The binder, a 77-residue minibinder, covered a patch of a CopC domain-containing protein from Marinobacterium made of strand surfaces and neighbouring loops. The two binder helices facing this patch are called the first and second below. All structures and binding outcomes here were computed, and only experiments could confirm them.

Target sequence: MKTLKSIIAAGLIALSAPAIAHTDMMESHPMDGAMMMEPVKNVEMTFGMDVRLVNVRVIDSSNKPVSIGFSPMTEPAKNFSVPMPMLKPDTYKVDWTAMGEDGHKMTGSFQFMQH

Starting binder sequence: DEPLTPEERAISRAIIRLFQAIRRIFEALLRAILRQMLATDEDEDAARYAELRRRFNALYRQYKANRRAFREFLAQQ

Co-folded model of the target and the binder:
Amino acid sequence: MKTLKSIIAAGLIALSAPAIAHTDMMESHPMDGAMMMEPVKNVEMTFGMDVRLVNVRVIDSSNKPVSIGFSPMTEPAKNFSVPMPMLKPDTYKVDWTAMGEDGHKMTGSFQFMQH
Amino acid sequence: DEPLTPEERAISRAIIRLFQAIRRIFEALLRAILRQMLATDEDEDAARYAELRRRFNALYRQYKANRRAFREFLAQQ
Repeated sequence: MKTLKSIIAAGLIALSAPAIAHTDMMESHPMDGAMMMEPVKNVEMTFGMDVRLVNVRVIDSSNKPVSIGFSPMTEPAKNFSVPMPMLKPDTYKVDWTAMGEDGHKMTGSFQFMQH
Repeated sequence: DEPLTPEERAISRAIIRLFQAIRRIFEALLRAILRQMLATDEDEDAARYAELRRRFNALYRQYKANRRAFREFLAQQ
């Protein structure tokens, strides 16, 4: 069918638009390297597949941990929102660990600046 | 169908509280296993990691079954 083939082609072109075709397993808000002018109330993470988010650690520029009260999340999901305490102006590193449905661990980190 | 009597509503609320308490116990047990898996090196302690994963999967299946039973109970109310 011409219309179905055209829809698929148009959809593939739209999906090939920049940023959504990259290979990163996780995207965050704040984005890695972002300078946040408003208070960061939540760190949001989006994964390319269902995972269990099992650890999150937030560290300030003095290598001191920020207490966030994180507990392993037992439900698999692609999207997570982790509440933050009031963050004073600083650079923060977020270290995370997730588990795939097969039990394989994945780790990563990103940074943001609270202005 | 007829609305629930006050006694039937009280029983229903008690059953709901029981399901919620059981759910909290499952979630605590599942989190405890995830913490042990987090602390276990997959490569150095492969047998322990595999056993923890098997326990997690078995418990998670029971947890899902309990949640399904709760949804079915609520649908009957």

## Variant 1: L38D

In the binder's first helix, L38 lay against the target's N55 and T97, and its backbone hydrogen-bonded to K105. Compared with the starting design, L38D was predicted to bind far more weakly and was dropped. No reliable complex emerged, perhaps because the surroundings did not offset the cost of burying a charge.

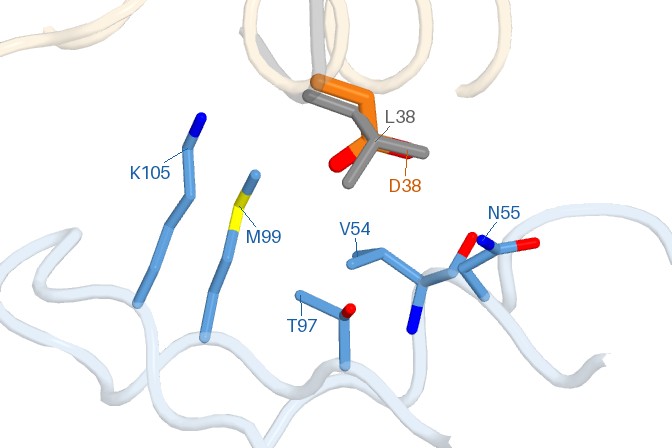
L38D overlaid on the earlier pose near target N55, T97 and K105, with the old side chain gray, the new one orange and target residues blue. These views use one predicted model apiece and draw its polar contacts as dashes; the text follows the consensus of the predictions, so the two can differ.

## Variant 2: E27F, R35Q, E42R, Y63Q

E27 grazed the target's T74, R35 rested on P72, E42 brushed G103 to K105, and Y63 hydrogen-bonded to E75. With these substitutions, the binder likely ranked far below the starting design. Its placement was uncertain, and no single substitution could be blamed.

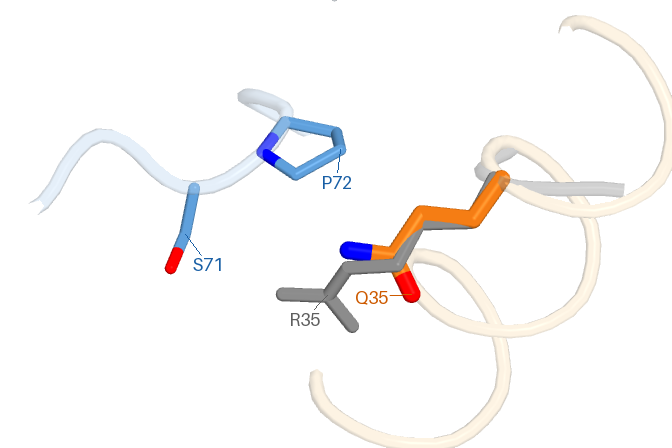
R35Q overlaid on the earlier pose, with target S71 and P72.

## Variant 3: R31I, M37V, L38D, E42Q

In the first helix, R31 touched the target's P72, M37 touched M99, and L38 met N55 and T97. E42, in the following loop, skimmed K105. The binder bearing all these substitutions outperformed the starting design in the predictions and became the best design so far.

I31 and V37 kept their predecessors' contacts. D38 hydrogen-bonded to the target's N55 and T97, and Q42 to the backbone of K105. The binder's F56 reached target M99, while Y63 lost its bond to E75. Since L38D alone had fared badly, aspartate apparently depended on its companions, though none could be credited individually.

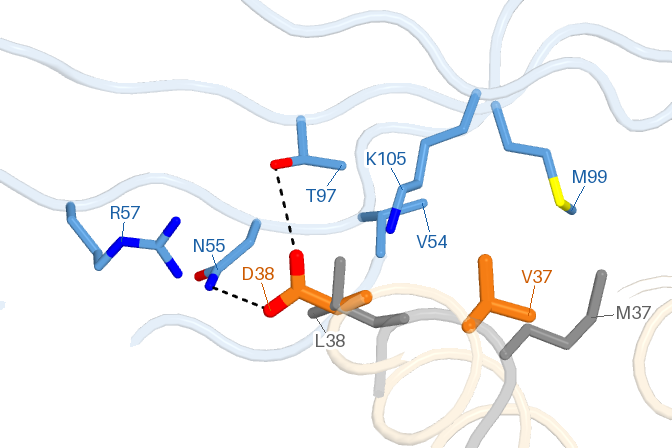
L38D and M37V, with target N55, T97, M99 and K105.

## Variant 4: R67Q

R67, in the second helix, had initially paired with the target's E75 but now made no steady contact. With R67Q, the binder was predicted to hold the target more firmly, and this became the best design so far. Q67 only grazed E75, but the binder's K64 formed a salt bridge with it. Removing a nearby positive charge may have let the lysine settle there.

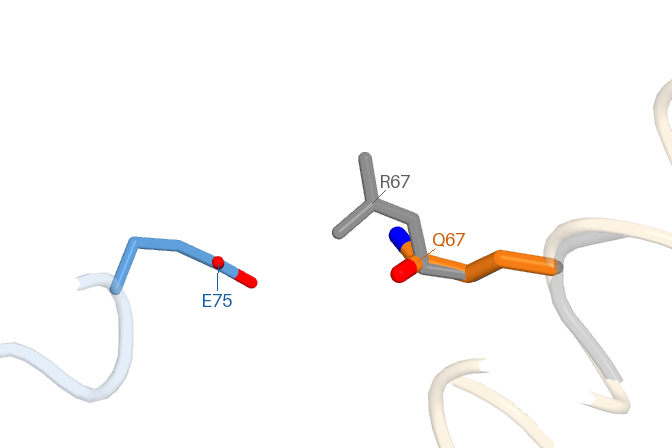
R67Q, with target E75.

## Variant 5: R23D

R23 sat in the first helix with no lasting target contact. The R23D variant's predicted grip was far looser than before, and the binder found no dependable position. The contacts did not explain this, although charge reversal might have disturbed the binder itself.

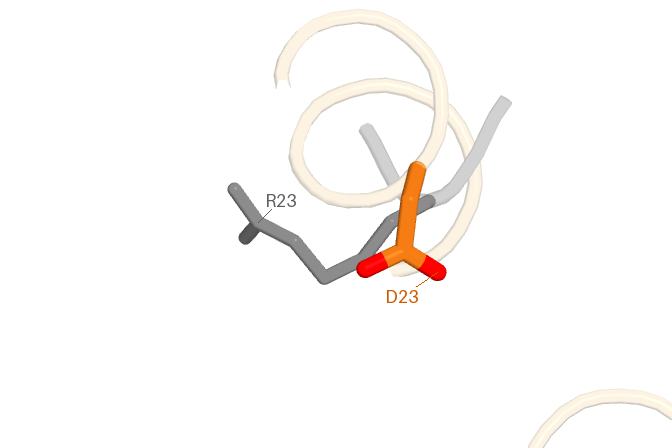
R23D overlaid on the earlier pose, with no target residue near enough to draw.

## Variant 6: D38E

D38 hydrogen-bonded to the target's N55 and T97. Against the best design so far, D38E was computed to be about equivalent and was not kept. Glutamate lost those bonds but lay against V54, N55 and T97 and retained the backbone bond to K105. Contact from its longer side chain may have compensated.

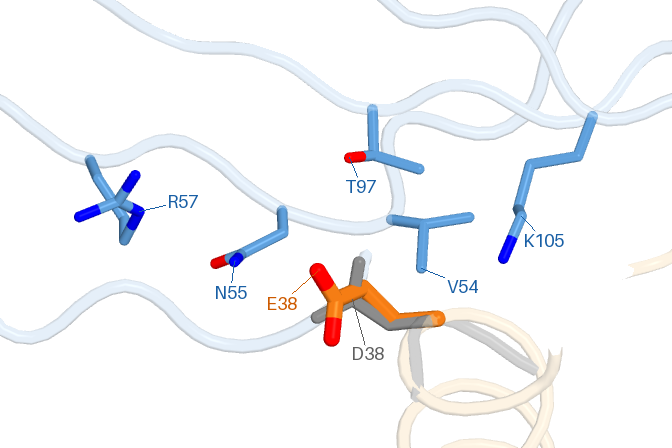
D38E, with target V54, N55, T97 and K105.

## Variant 7: E27R, A39P, R53K, Y60F

E27 and A39 lightly touched the target's T74 and K105 respectively, R53 rested on G103, and Y60 hydrogen-bonded to E75. With these substitutions, the binder likely ranked far below the best design so far. No clear binding arrangement appeared. Proline could have distorted the first helix, and phenylalanine lacks tyrosine's bonding hydroxyl, but neither was tested alone.

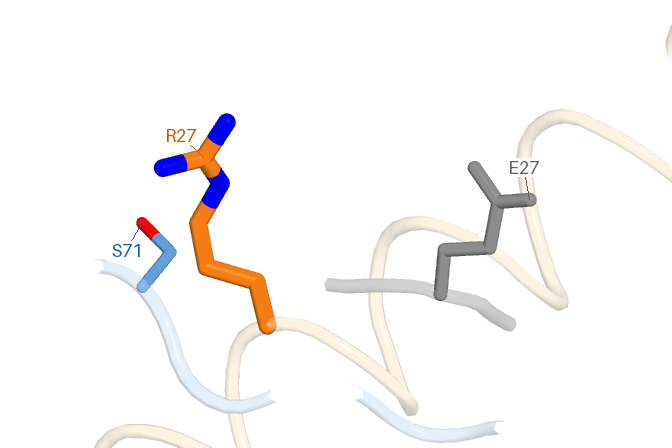
E27R overlaid on the earlier pose, with target S71.

## Variant 8: Q42M, Y60K, Y63F, K64R

Q42 bonded to the target's K105 backbone. In the second helix, Y60 hydrogen-bonded to target E75, Y63 brushed it, and K64 formed a salt bridge with it. The binder bearing these substitutions was predicted to underperform the best design so far.

M42 touched the target's H104 and K105 without a hydrogen bond. K60 paired with E101 but approached the like-charged R52, F63 still only brushed E75, and R64 had no steady partner. The binder's L34 also lost target T74 and M99. Giving up the bonds to E75 plausibly contributed.

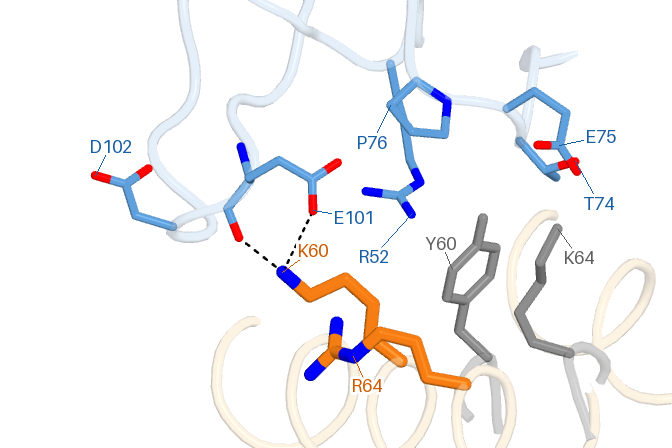
Y60K and K64R, with target R52, E75 and E101.

## Variant 9: E27K, D38L, F56L, K64E

E27 skimmed the target's T74, D38 bonded to N55 and T97, F56 lay against R52 and M99, and K64 paired with E75. With these substitutions, the binder was expected to hold the target far less firmly. The complex was poorly defined. Among several possible causes, E64 could have repelled the target's E75.

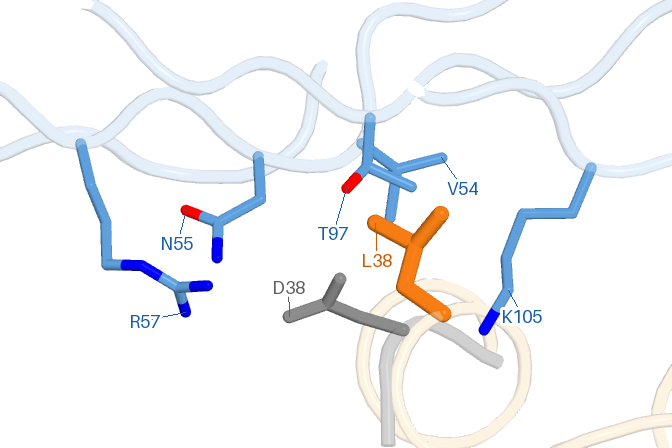
D38L overlaid on the earlier pose, with target N55, T97 and K105.

## Variant 10: L34Q

L34, in the first helix, nestled among the target's V54, P72, T74 and M99. The L34Q variant's modelled grip was far looser than before, with no trustworthy docked position. A polar amide was probably a poor match for this largely nonpolar pocket.

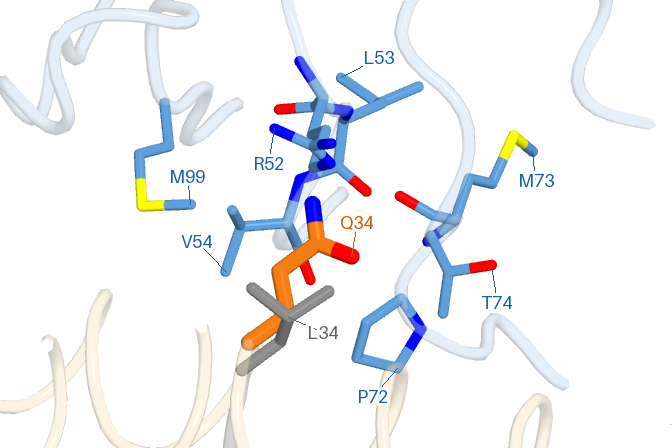
L34Q overlaid on the earlier pose, with target V54, P72, T74 and M99.

## Variant 11: L30Q, I31M, Q42Y, F56Y

L30 touched the target's T74, I31 touched P72, Q42 bonded to the K105 backbone, and F56 met R52 and M99. Relative to the best design so far, this combination's predicted binding was much weaker. The binder could not be placed reliably. Adding polar groups at the hydrophobic positions 30 and 56 was one possible cause.

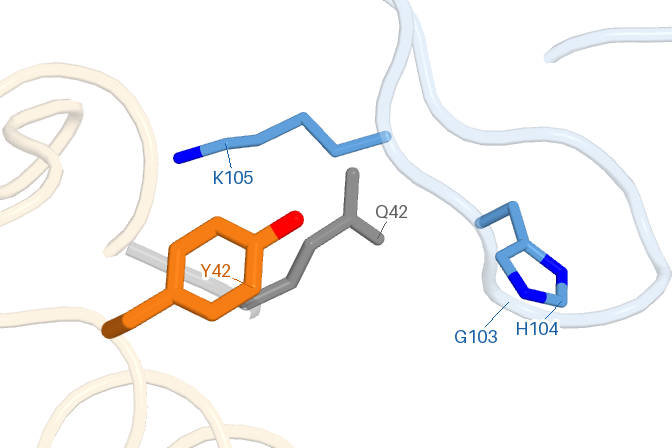
Q42Y overlaid on the earlier pose, with target G103, H104 and K105.

## Variant 12: Y63R

Y63, in the second helix, made only glancing contact with the target's E75. With Y63R, the binder likely ranked alongside the best design so far, which was retained. R63 hydrogen-bonded to the target's T74 and formed a salt bridge with E75, and the binder's E27 also bonded to T74. These additions may have mattered little because Y60 and K64 already engaged that loop.

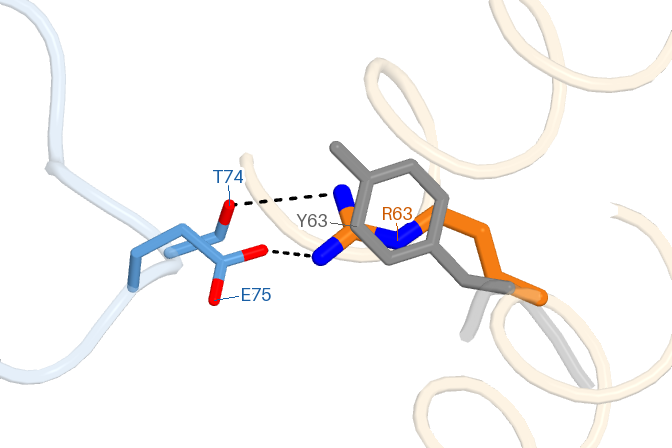
Y63R, with target T74 and E75.

## Variant 13: L30F, L34S, Q42M, Y49F

L30 rested on the target's T74, L34 filled the pocket beside V54, and Q42 and Y49 bonded to the backbone of K105 and G103 respectively. The binder bearing these substitutions was computed to fall far short of the best design so far and had no well-defined position. Small, polar serine was a plausible culprit given L34Q, but the other changes could also have contributed.

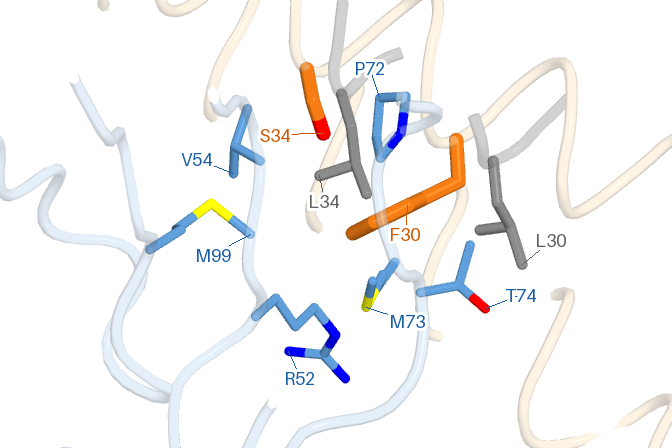
L34S and L30F overlaid on the earlier pose, with target V54, P72, T74 and M99.

## Variant 14: L30H

L30, a helical turn from L34, leaned on the target's T74. With L30H, the binder was predicted to hold the target much less firmly, and no convincing complex formed. Together with the variants carrying glutamine or phenylalanine here, this suggested that both leucine's shape and its nonpolar character mattered.

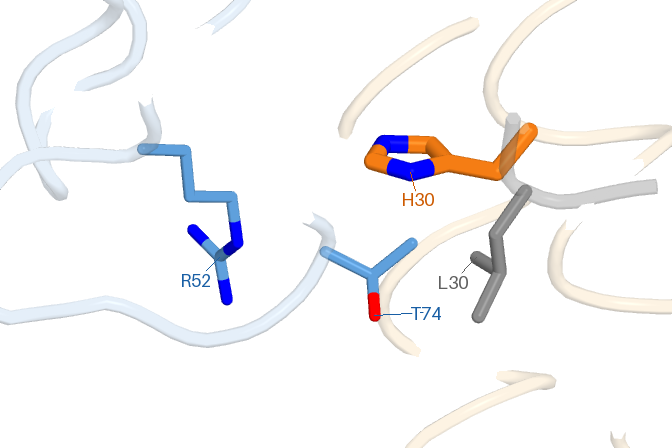
L30H overlaid on the earlier pose, with target R52 and T74.

## Variant 15: E27Y, R35N, Y63H, K64L

E27 and Y63 grazed the target's T74 and E75 respectively, R35 bonded to S71 and rested on P72, and K64 paired with E75. This variant's predicted grip was far looser than before. Its placement was unresolved, though leucine could not have preserved the salt bridge and asparagine may have been too short to reach P72.

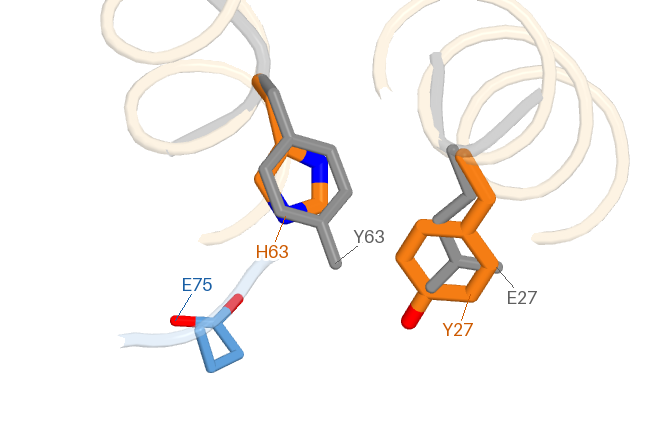
E27Y and Y63H overlaid on the earlier pose, with target E75.

## Variant 16: R35K

R35, in the first helix, hydrogen-bonded to the target's S71 and lay along P72. Versus the best design so far, R35K was predicted to be roughly equivalent and was not adopted. Lysine kept the P72 contact without the S71 bond, suggesting that a long, positively charged side chain sufficed.

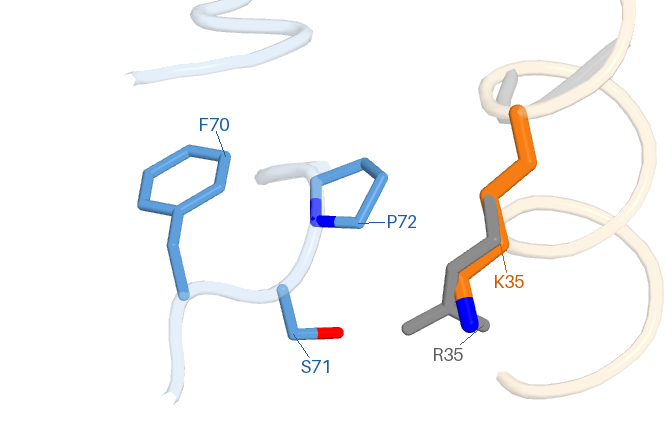
R35K, with target F70, S71 and P72.

## Variant 17: R35Q, T40I, Q42A, Q67W

R35 engaged the target's S71 and P72, the loop residues T40 and Q42 bonded to K105, and Q67 brushed E75. With these substitutions, the binder likely ranked far below the best design so far.

Q35 and W67 had no steady contacts, and the binder's K64 lost its salt bridge. I40 kept its backbone bond, whereas A42 merely touched the target's K105. A new bond from the binder's Y49 to the K105 backbone apparently did not offset these scattered losses.

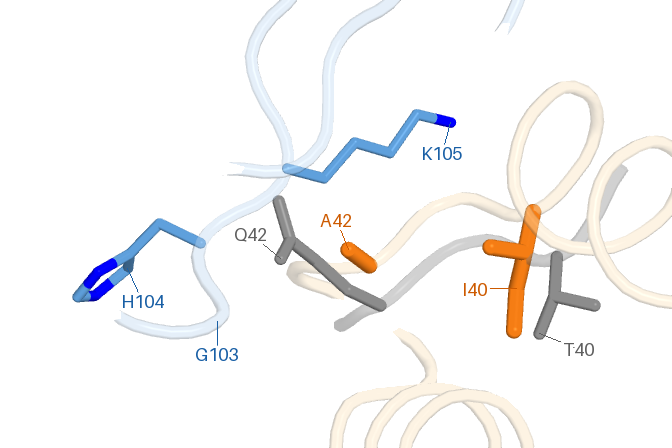
Q42A and T40I, with target G103, H104 and K105.

## Variant 18: R53W

R53, in the second helix, rested on the target's G103. The binder bearing R53W performed like the best design so far in the predictions and was not kept. Tryptophan spread across the target's M99, E101, D102 and G103, and the binder's Q42 gained a bond to H104. The contacts did not explain why broader coverage brought no clear gain.

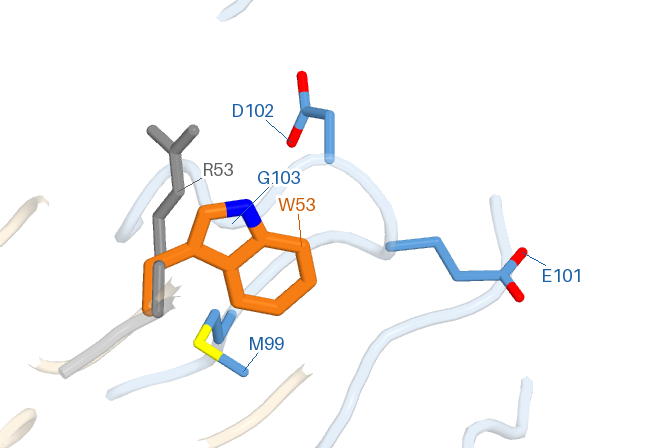
R53W, with target M99, E101, D102 and G103.

## What the target favored

The best design overall was variant 4, which carried R31I, M37V, L38D, E42Q and R67Q. It was predicted to bind better than the starting design, with a confidently modelled interface.

Final binder sequence: DEPLTPEERAISRAIIRLFQAIRRIFEALLIAILRQVDATDQDEDAARYAELRRRFNALYRQYKANQRAFREFLAQQ

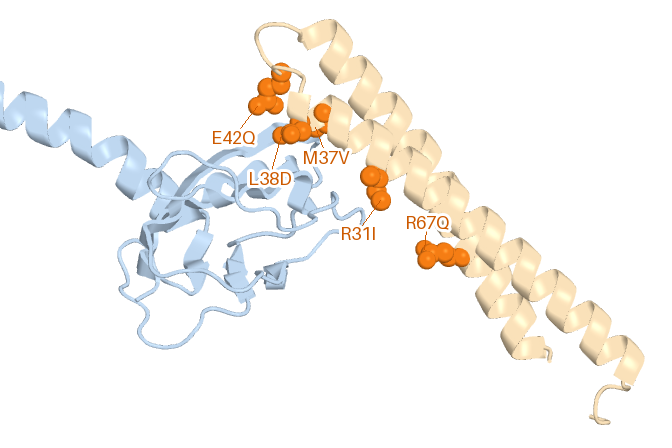
The whole final complex, with the target pale blue, the binder pale orange and side chains changed from the start as orange spheres.

The predictions favored a nonpolar centre, with binder L34 among the target's V54, P72, T74 and M99, and L30 against T74. I31, V37 and F56 extended this surface, though their individual roles were untested. Arginine or lysine suited position 35 beside target P72.

Around that centre, they favored polar partners. Aspartate or glutamate fitted position 38 near the target's N55 and T97, although aspartate did so only alongside its companion substitutions. Binder residues 37, 38, 40 and 42 hydrogen-bonded to target K105, and Y49 to G103. Y60 and K64 held the target's E75, with glutamine preferred over arginine at binder position 67.

The predictions argued most directly against polar replacements for L30 or L34 and against aspartate at position 23. Every variant that replaced K64 also fared worse, though always amid other changes. Extra contacts from positions 53 and 63 were tolerated but offered no clear predicted benefit.